Nanobody design against a nucleoplasmin-like domain-containing protein

Target, a nucleoplasmin-like domain-containing protein from Nyssaceae: MVFWGMEVQPGELSVCPMIRRGAKIYITQATLGDGPTEEKCILLCAGGRLRTPPIFLCSLPAGRKDSCPLNLEIDDEVIFSVAGERSIHISGFVRE

Starting nanobody, numbered sequentially: QVQLQESGGGLVQPGGSLRLSCAASGTNFKYSAMGWYRQAPGKERELVASIVNDRRPWYAESVEGRFTISRDNVKNTLYLQMNSLKPEDTAMYYCRDYLYDSWGQGTQVTVSS

In silico complex, binder last:
């Protein structure tokens, strides 16, 4: 298993990369990035072969809850987004 | 404290166009994620289009290629351009701000010959 992570910037579309055929990304945590505001941030995921509408994965009220556990297995080209003013780091590992 | 006000609905013939607007106040609009929903009589409210950033909006299959979601971060306004309208598009249309979980009161779109 190899470490994997991505920073999802606010106001940007972050496509989860395809590693290679047969590999999967396991996302285990979302962590609020640094920033100037105490407003909450929301991690969303959409797309892939099922054309998933934007789904809230976690809501992170800054200063109160700065991380949340995730249990995502990704083998598809999904899109991550952040609503709010701060980035969210998503992390986990790649395995075959 | 977030307020959303839709406008631009009306009666239109099949094949016509309408542009819906949703004016927002009390929100940090630039960093908000927003969507348009619709609800026809006797049906559940459904997501029509959403935009989290300016580059790659999401659309329901029933409207893809006909509707365009956009936003103006200077005017704090969300738009839905609706082309090639069909009777099946008749519904109350609502805008939603996901960050603050807020809804507008809706604007009626009626497509009838």
């Amino acid at each position: 298993m190899v470490f994997w992570g991505m920073e999802v910037q606010p106001g940007e579309l972050s496509v989860c990369p395809m590693i290679r055929r047969g590999a999967k990304i396991y996302i285990t945590q979302a962590t609020l990035g640094d920033g100037p505001t105490e407003e909450k941030c929301i991690l969303l995921c959409a797309g892939g072969r099922l054309r998933t509408p934007p789904i809230f994965l976690c809501s992170l009220p800054a200063g109160r809850k700065d991380s949340c556990p995730l249990n995502l297995e990704i083998d598809d080209e999904v899109i991550f987004s952040v609503a709010g003013e701060r980035s969210i780091h998503i992390s986990g590992f790649v395995r075959e | 404290q977030v307020q959303l006000q839709e406008s631009g609905g009306g009666l239109v013939q099949p094949g016509g166009s309408l542009r819906l607007s949703c004016a927002a106040s009390g929100t940090n609009f630039k960093y908000s994620a927003m969507g348009w929903y619709r609800q026809a009589p006797g049906k559940e409210r459904e997501l029509v289009a959403s935009i989290v950033n300016d580059r790659r909006p999401w659309y329901a299959e029933s409207v893809e290629g006909r509707f365009t979601i956009s936003r103006d971060n200077v005017k704090n306004t969300l738009y839905l351009q609706m082309n090639s309208l069909k009777p099946e598009d008749t519904a109350m249309y609502y805008c939603r701000d996901y960050l603050y979980d807020s809804w507008g009161q809706g604007t009626q779109v009626t497509v009838s010959s």

All structures and binding outcomes here are predictions, with no measurements behind them.

Trial 1. Q: What does V52D + Y98I do to the nanobody? A: It is predicted to diminish binding. CDR2 gains an acid and CDR3 loses an aromatic ring, but neither design docks reliably, so contacts cannot explain the difference. The starting design remains the current lead.

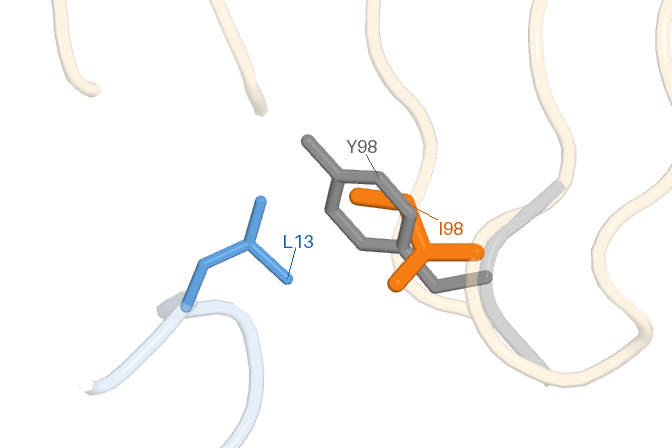
Y98I near target Leu13, with the old binder overlaid on the new pose (old side chain gray, new orange, target residues blue). The close-ups each come from a single predicted structure, whose polar contacts are dashed; the description keeps to bonds found in a majority of the models.

Trial 2. Q: How does V52L + D54S + R56Y fare? A: It is a far better predicted binder and becomes the current lead. A definite pose emerges, with CDR2's Leu52 against target Pro54 and Ser81, Ser54 against target Glu12 and Leu13, and Tyr56 against target Leu13 and Ile79. Added hydrophobic packing and one less acid near target Glu12 plausibly help, though this trial cannot divide the credit.

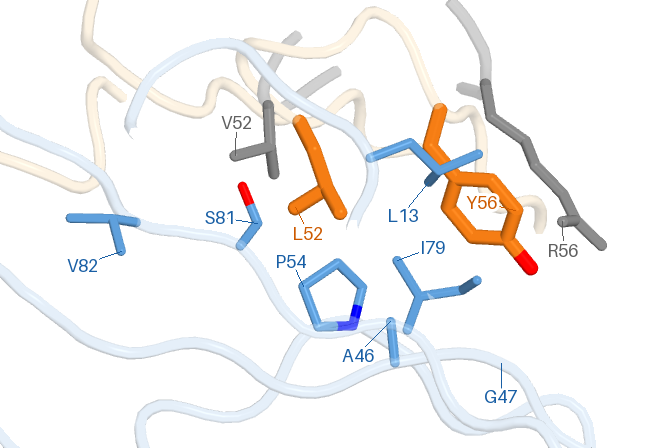
R56Y and V52L with target Leu13, Pro54, Ile79 and Ser81.

Trial 3. Q: What follows from S54M + Y98W + L99M? A: These swaps are predicted to diminish binding sharply. In the current lead's CDR3, Tyr98 touches target Phe56, while Leu99 rests among target Lys40, Ile42, Ala83 and Gly84. The variant has no dependable pose, perhaps because its longer or bulkier side chains fit badly.

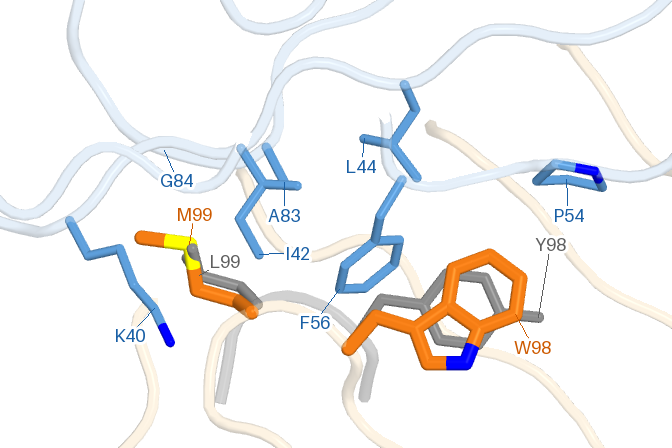
L99M and Y98W with target Lys40, Ile42, Phe56 and Ala83.

Trial 4. Q: What about L99R alone? A: The result is a poorer predicted binder. Binder Arg99 forms a salt bridge with target Glu39 and hydrogen-bonds to the backbone of target Lys40, but gives up leucine's packing against target Lys40 and Ile42. That nonpolar fit seems worth more than the charge pair.

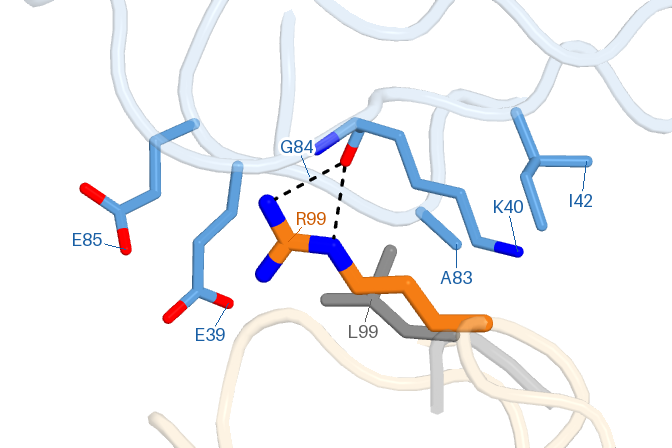
L99R with target Glu39, Lys40 and Ile42.

Trial 5. Q: What is the effect of N53H? A: It is predicted to diminish binding greatly. CDR2's Asn53 hydrogen-bonds to target Ser81 and the backbone of target Val82, whereas the histidine variant cannot be placed with confidence. The ring may be too bulky here.

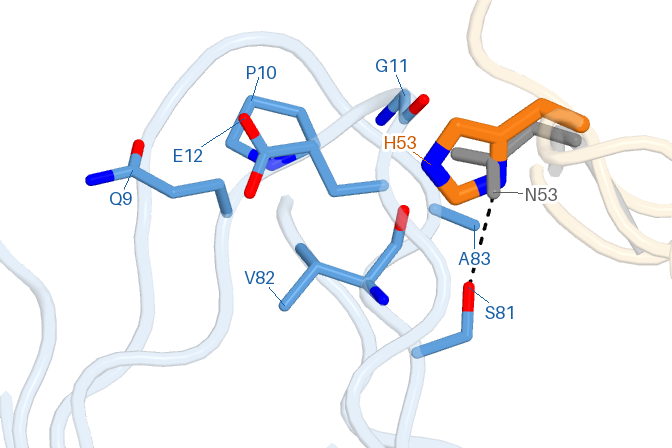
N53H with target Gly11, Ser81 and Val82.

Trial 6. Q: How does R55G + Y100T compare? A: The pair is predicted to boost binding and joins the current lead. Neither position 55 in CDR2 nor 100 in CDR3 touches the target consistently, before or after, so contacts leave the gain unexplained. Glycine's flexibility might help its loop settle.

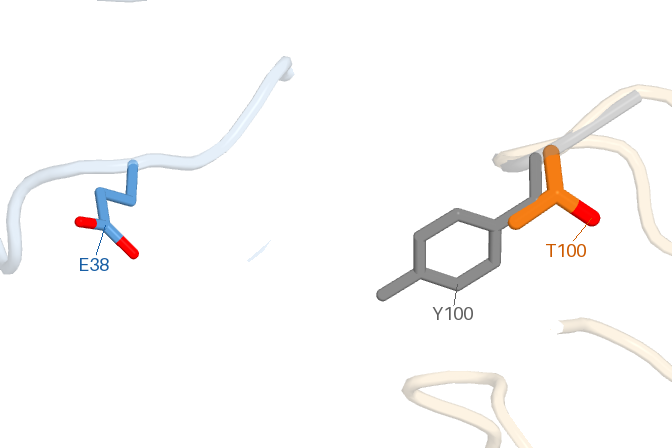
Y100T with target Glu38.

Trial 7. Q: What happens with L52F + Y98E? A: This is a much poorer predicted binder. Binder Phe52 keeps leucine's partners and also reaches target Leu44 and Ala46. Binder Glu98 retains target Phe56 but loses target Pro54, which tyrosine also touches in the current lead. Crowding by the ring or a charge beside nonpolar residues could be responsible.

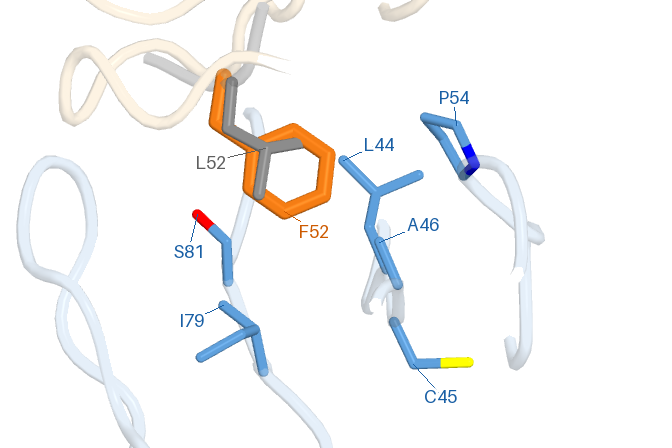
L52F with target Leu44, Ala46, Pro54 and Ser81.

Trial 8. Q: And L52V + Y98I? A: Together they are predicted to diminish binding steeply. Binder Leu52 and Tyr98 both lean on target Pro54, and with smaller, beta-branched replacements no clear pose remains. Shorter reach is a possible cause.

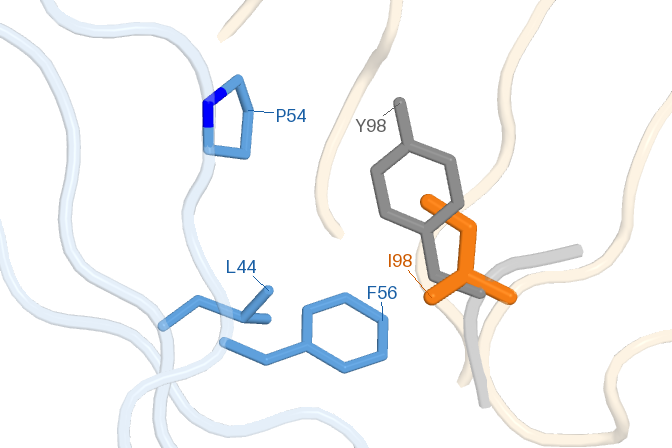
Y98I with target Leu44, Pro54 and Phe56.

Trial 9. Q: What comes of Y31G + S32F + S54T? A: A far poorer predicted binder results, with no settled pose. In the current lead, CDR1's Tyr31 lies against target Gly84 and Glu85, Ser32 grazes target Ala83, and CDR2's Ser54 meets target Gly11 and Glu12. Removing the tyrosine ring or enlarging either serine may spoil the fit.

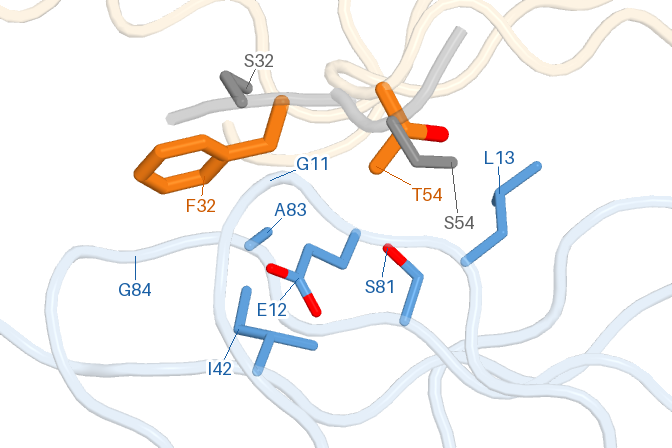
S54T and S32F with target Gly11, Glu12 and Ala83.

Trial 10. Q: What does L52V do by itself? A: It is predicted to diminish binding markedly. Binder Val52 still touches target Ser81 but no longer reaches target Pro54, and neighbouring Asn53 loses its hydrogen bond to target Ser81. A new bond from binder Trp58 to the backbone of target Thr52 does not compensate. Leucine's extra carbon appears important for spanning this patch.

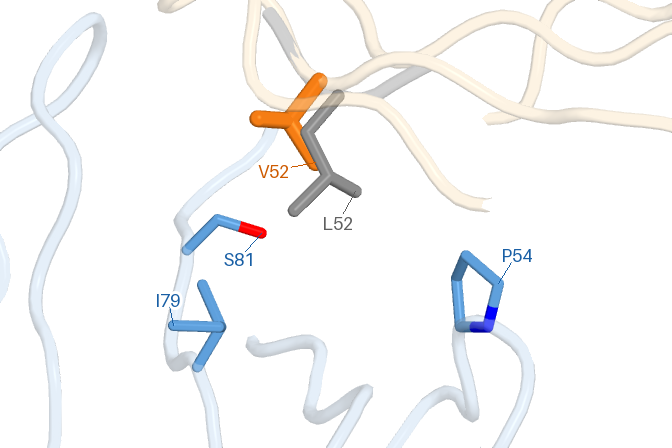
L52V with target Pro54, Ile79 and Ser81.

Trial 11. Q: How does Y31I + S32K + S50L turn out? A: It makes a much poorer predicted binder, whose placement is uncertain. Besides altering CDR1 next to target Ala83, Gly84 and Glu85, it enlarges binder Ser50, which sits against target Pro54. Crowding is plausible, but no single swap can be blamed.

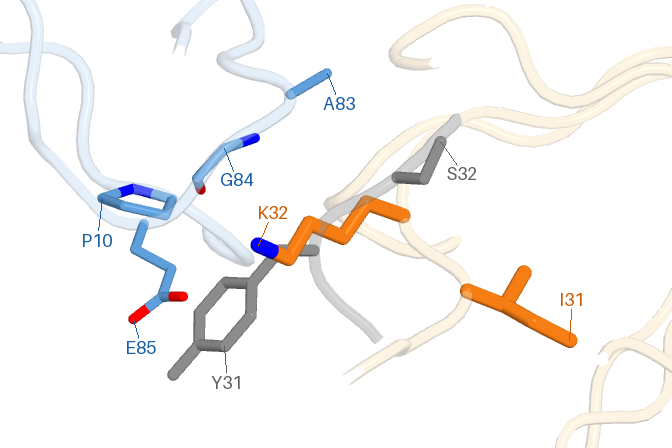
Y31I and S32K, overlaid on the earlier pose, with target Pro10, Ala83, Gly84 and Glu85.

Trial 12. Q: What does N53Y + W58Y + L99M bring? A: The trio is predicted to diminish binding severely. It replaces the binder's hydrogen-bonding Asn53, its well-packed Leu99, and Trp58, which lies along target Thr52, Pro53 and Pro54. With three contact points changed and no reliable pose, the cause stays unresolved.

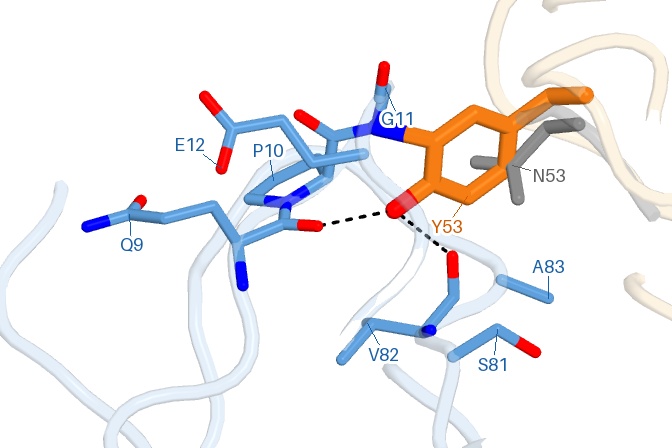
N53Y with target Gly11, Ser81 and Val82.

Trial 13. Q: How does W58Y fare alone? A: It is a far poorer predicted binder. Binder Tyr58 still covers target Thr52, Pro53 and Pro54, but lacks tryptophan's hydrogen bond to the backbone of target Arg51. The indole's NH, and perhaps its broader face, seems to matter.

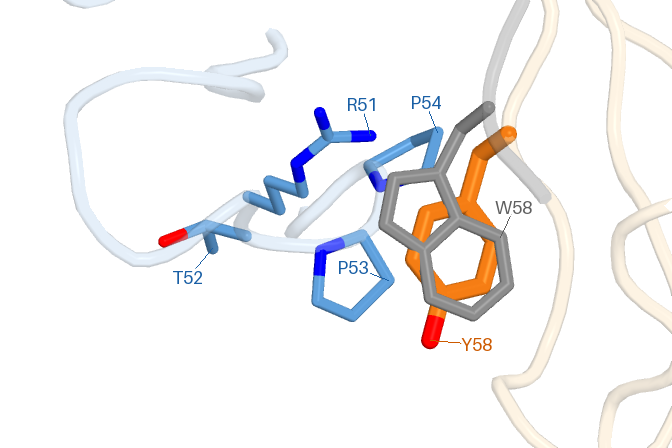
W58Y with target Arg51, Thr52, Pro53 and Pro54.

Trial 14. Q: What is the result of N28K + S50Y? A: These swaps are predicted to diminish binding substantially. CDR1's Lys28 trades a hydrogen bond to target Glu85 for salt bridges with target Glu39 and Glu85. Binder Tyr50 stays on target Pro54, but binder Leu52, Ser54 and Leu99 lose target Pro54, Gly11 and Ile42, respectively. The new ring may wedge the surfaces apart, though it is not tested alone.

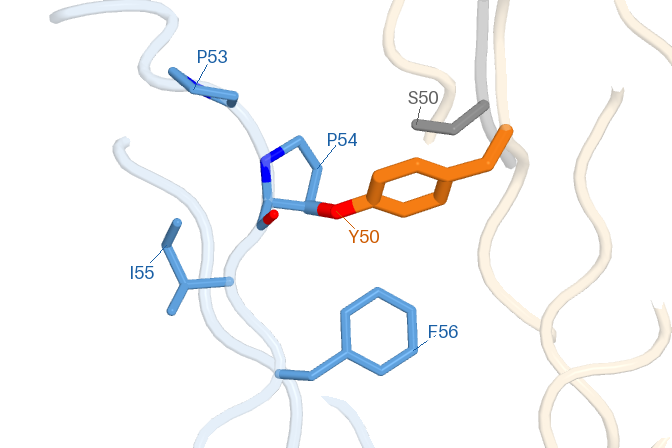
S50Y with target Pro53, Pro54 and Phe56.

Trial 15. Q: Where does Y98L stand? A: It is a poorer predicted binder. Binder Leu98 keeps target Phe56 but misses target Pro54. Elsewhere, binder Leu99 loses target Gly84 and binder Tyr56 gains target Gly47. Tyrosine's longer ring probably bridges the proline and phenylalanine more effectively.

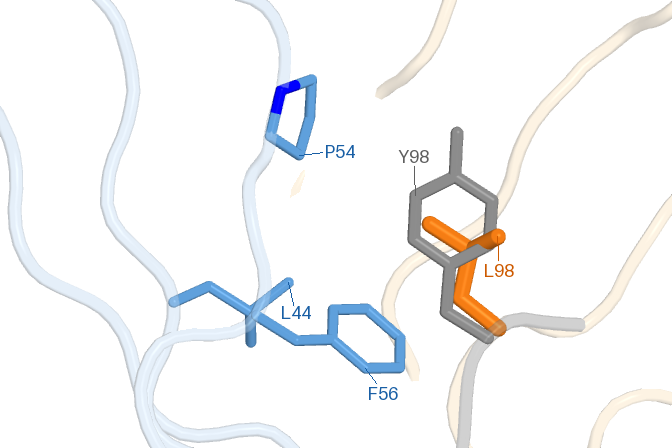
Y98L with target Leu44, Pro54 and Phe56.

Trial 16. Q: What about Y31L + S54E + Y98F? A: The combination is predicted to diminish binding. Binder Leu31 and Phe98 preserve the tyrosines' contacts, and binder Glu54 adds target Leu13, but binder Leu52 slips off target Pro54. Placing an acid beside target Glu12 may also carry a cost.

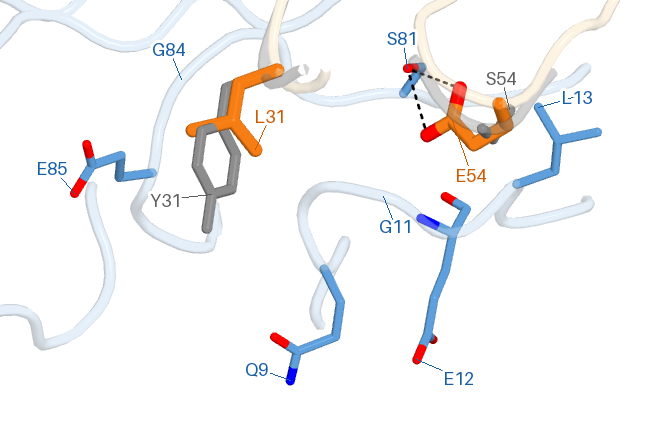
Y31L and S54E with target Glu12, Leu13, Gly84 and Glu85.

Trial 17. Q: What does N53S do? A: It is predicted to boost binding and enters the current lead. Binder Ser53 exchanges asparagine's hydrogen bonds to target Ser81 and Val82 for a bond to the backbone of target Gly11, which binder Ser54 stops touching. Given the histidine result, a small polar side chain seems to fit most easily.

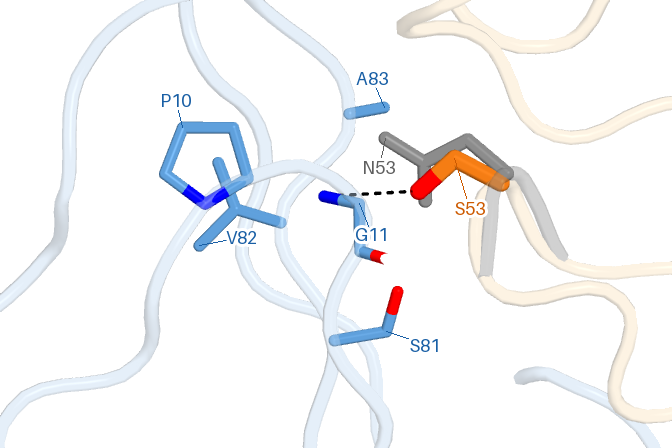
N53S with target Gly11, Ser81 and Val82.

The best design overall carries V52L + N53S + D54S + R55G + R56Y + Y100T and is a far better predicted binder than the start.

Its sequence: QVQLQESGGGLVQPGGSLRLSCAASGTNFKYSAMGWYRQAPGKERELVASILSSGYPWYAESVEGRFTISRDNVKNTLYLQMNSLKPEDTAMYYCRDYLTDSWGQGTQVTVSS

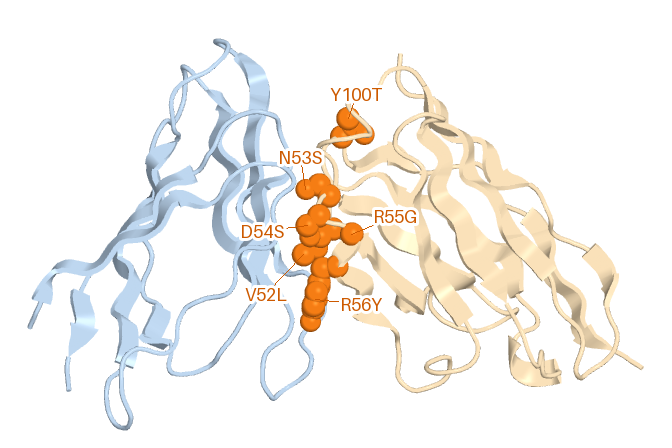
The final complex, with the target pale blue, the binder pale orange and side chains that differ from the start as orange spheres.

For this target, the predictions favor a binder whose CDR2 combines hydrophobic packing with small polar residues. Single swaps support Leu52 spanning target Pro54 and Ser81, Trp58 covering the target's Pro53 and Pro54 while bonding to its backbone, and a compact Ser53. Tyr56 on target Leu13 and Ile79, serines at binder positions 32, 50 and 54, and binder Gly55 and Thr100 have support only from combined swaps.

In CDR3, they favor aromatic Tyr98 against target Phe56 and nonpolar Leu99 against target Lys40 and Ile42. CDR1's Asn28 and Tyr31 add contacts around target Glu85, and framework Glu64, never varied, pairs with target Arg51.

The predictions argue against shortening binder Leu52, putting a ring at position 53, or sacrificing packing for salt bridges, since both variants that make that trade are poorer predicted binders.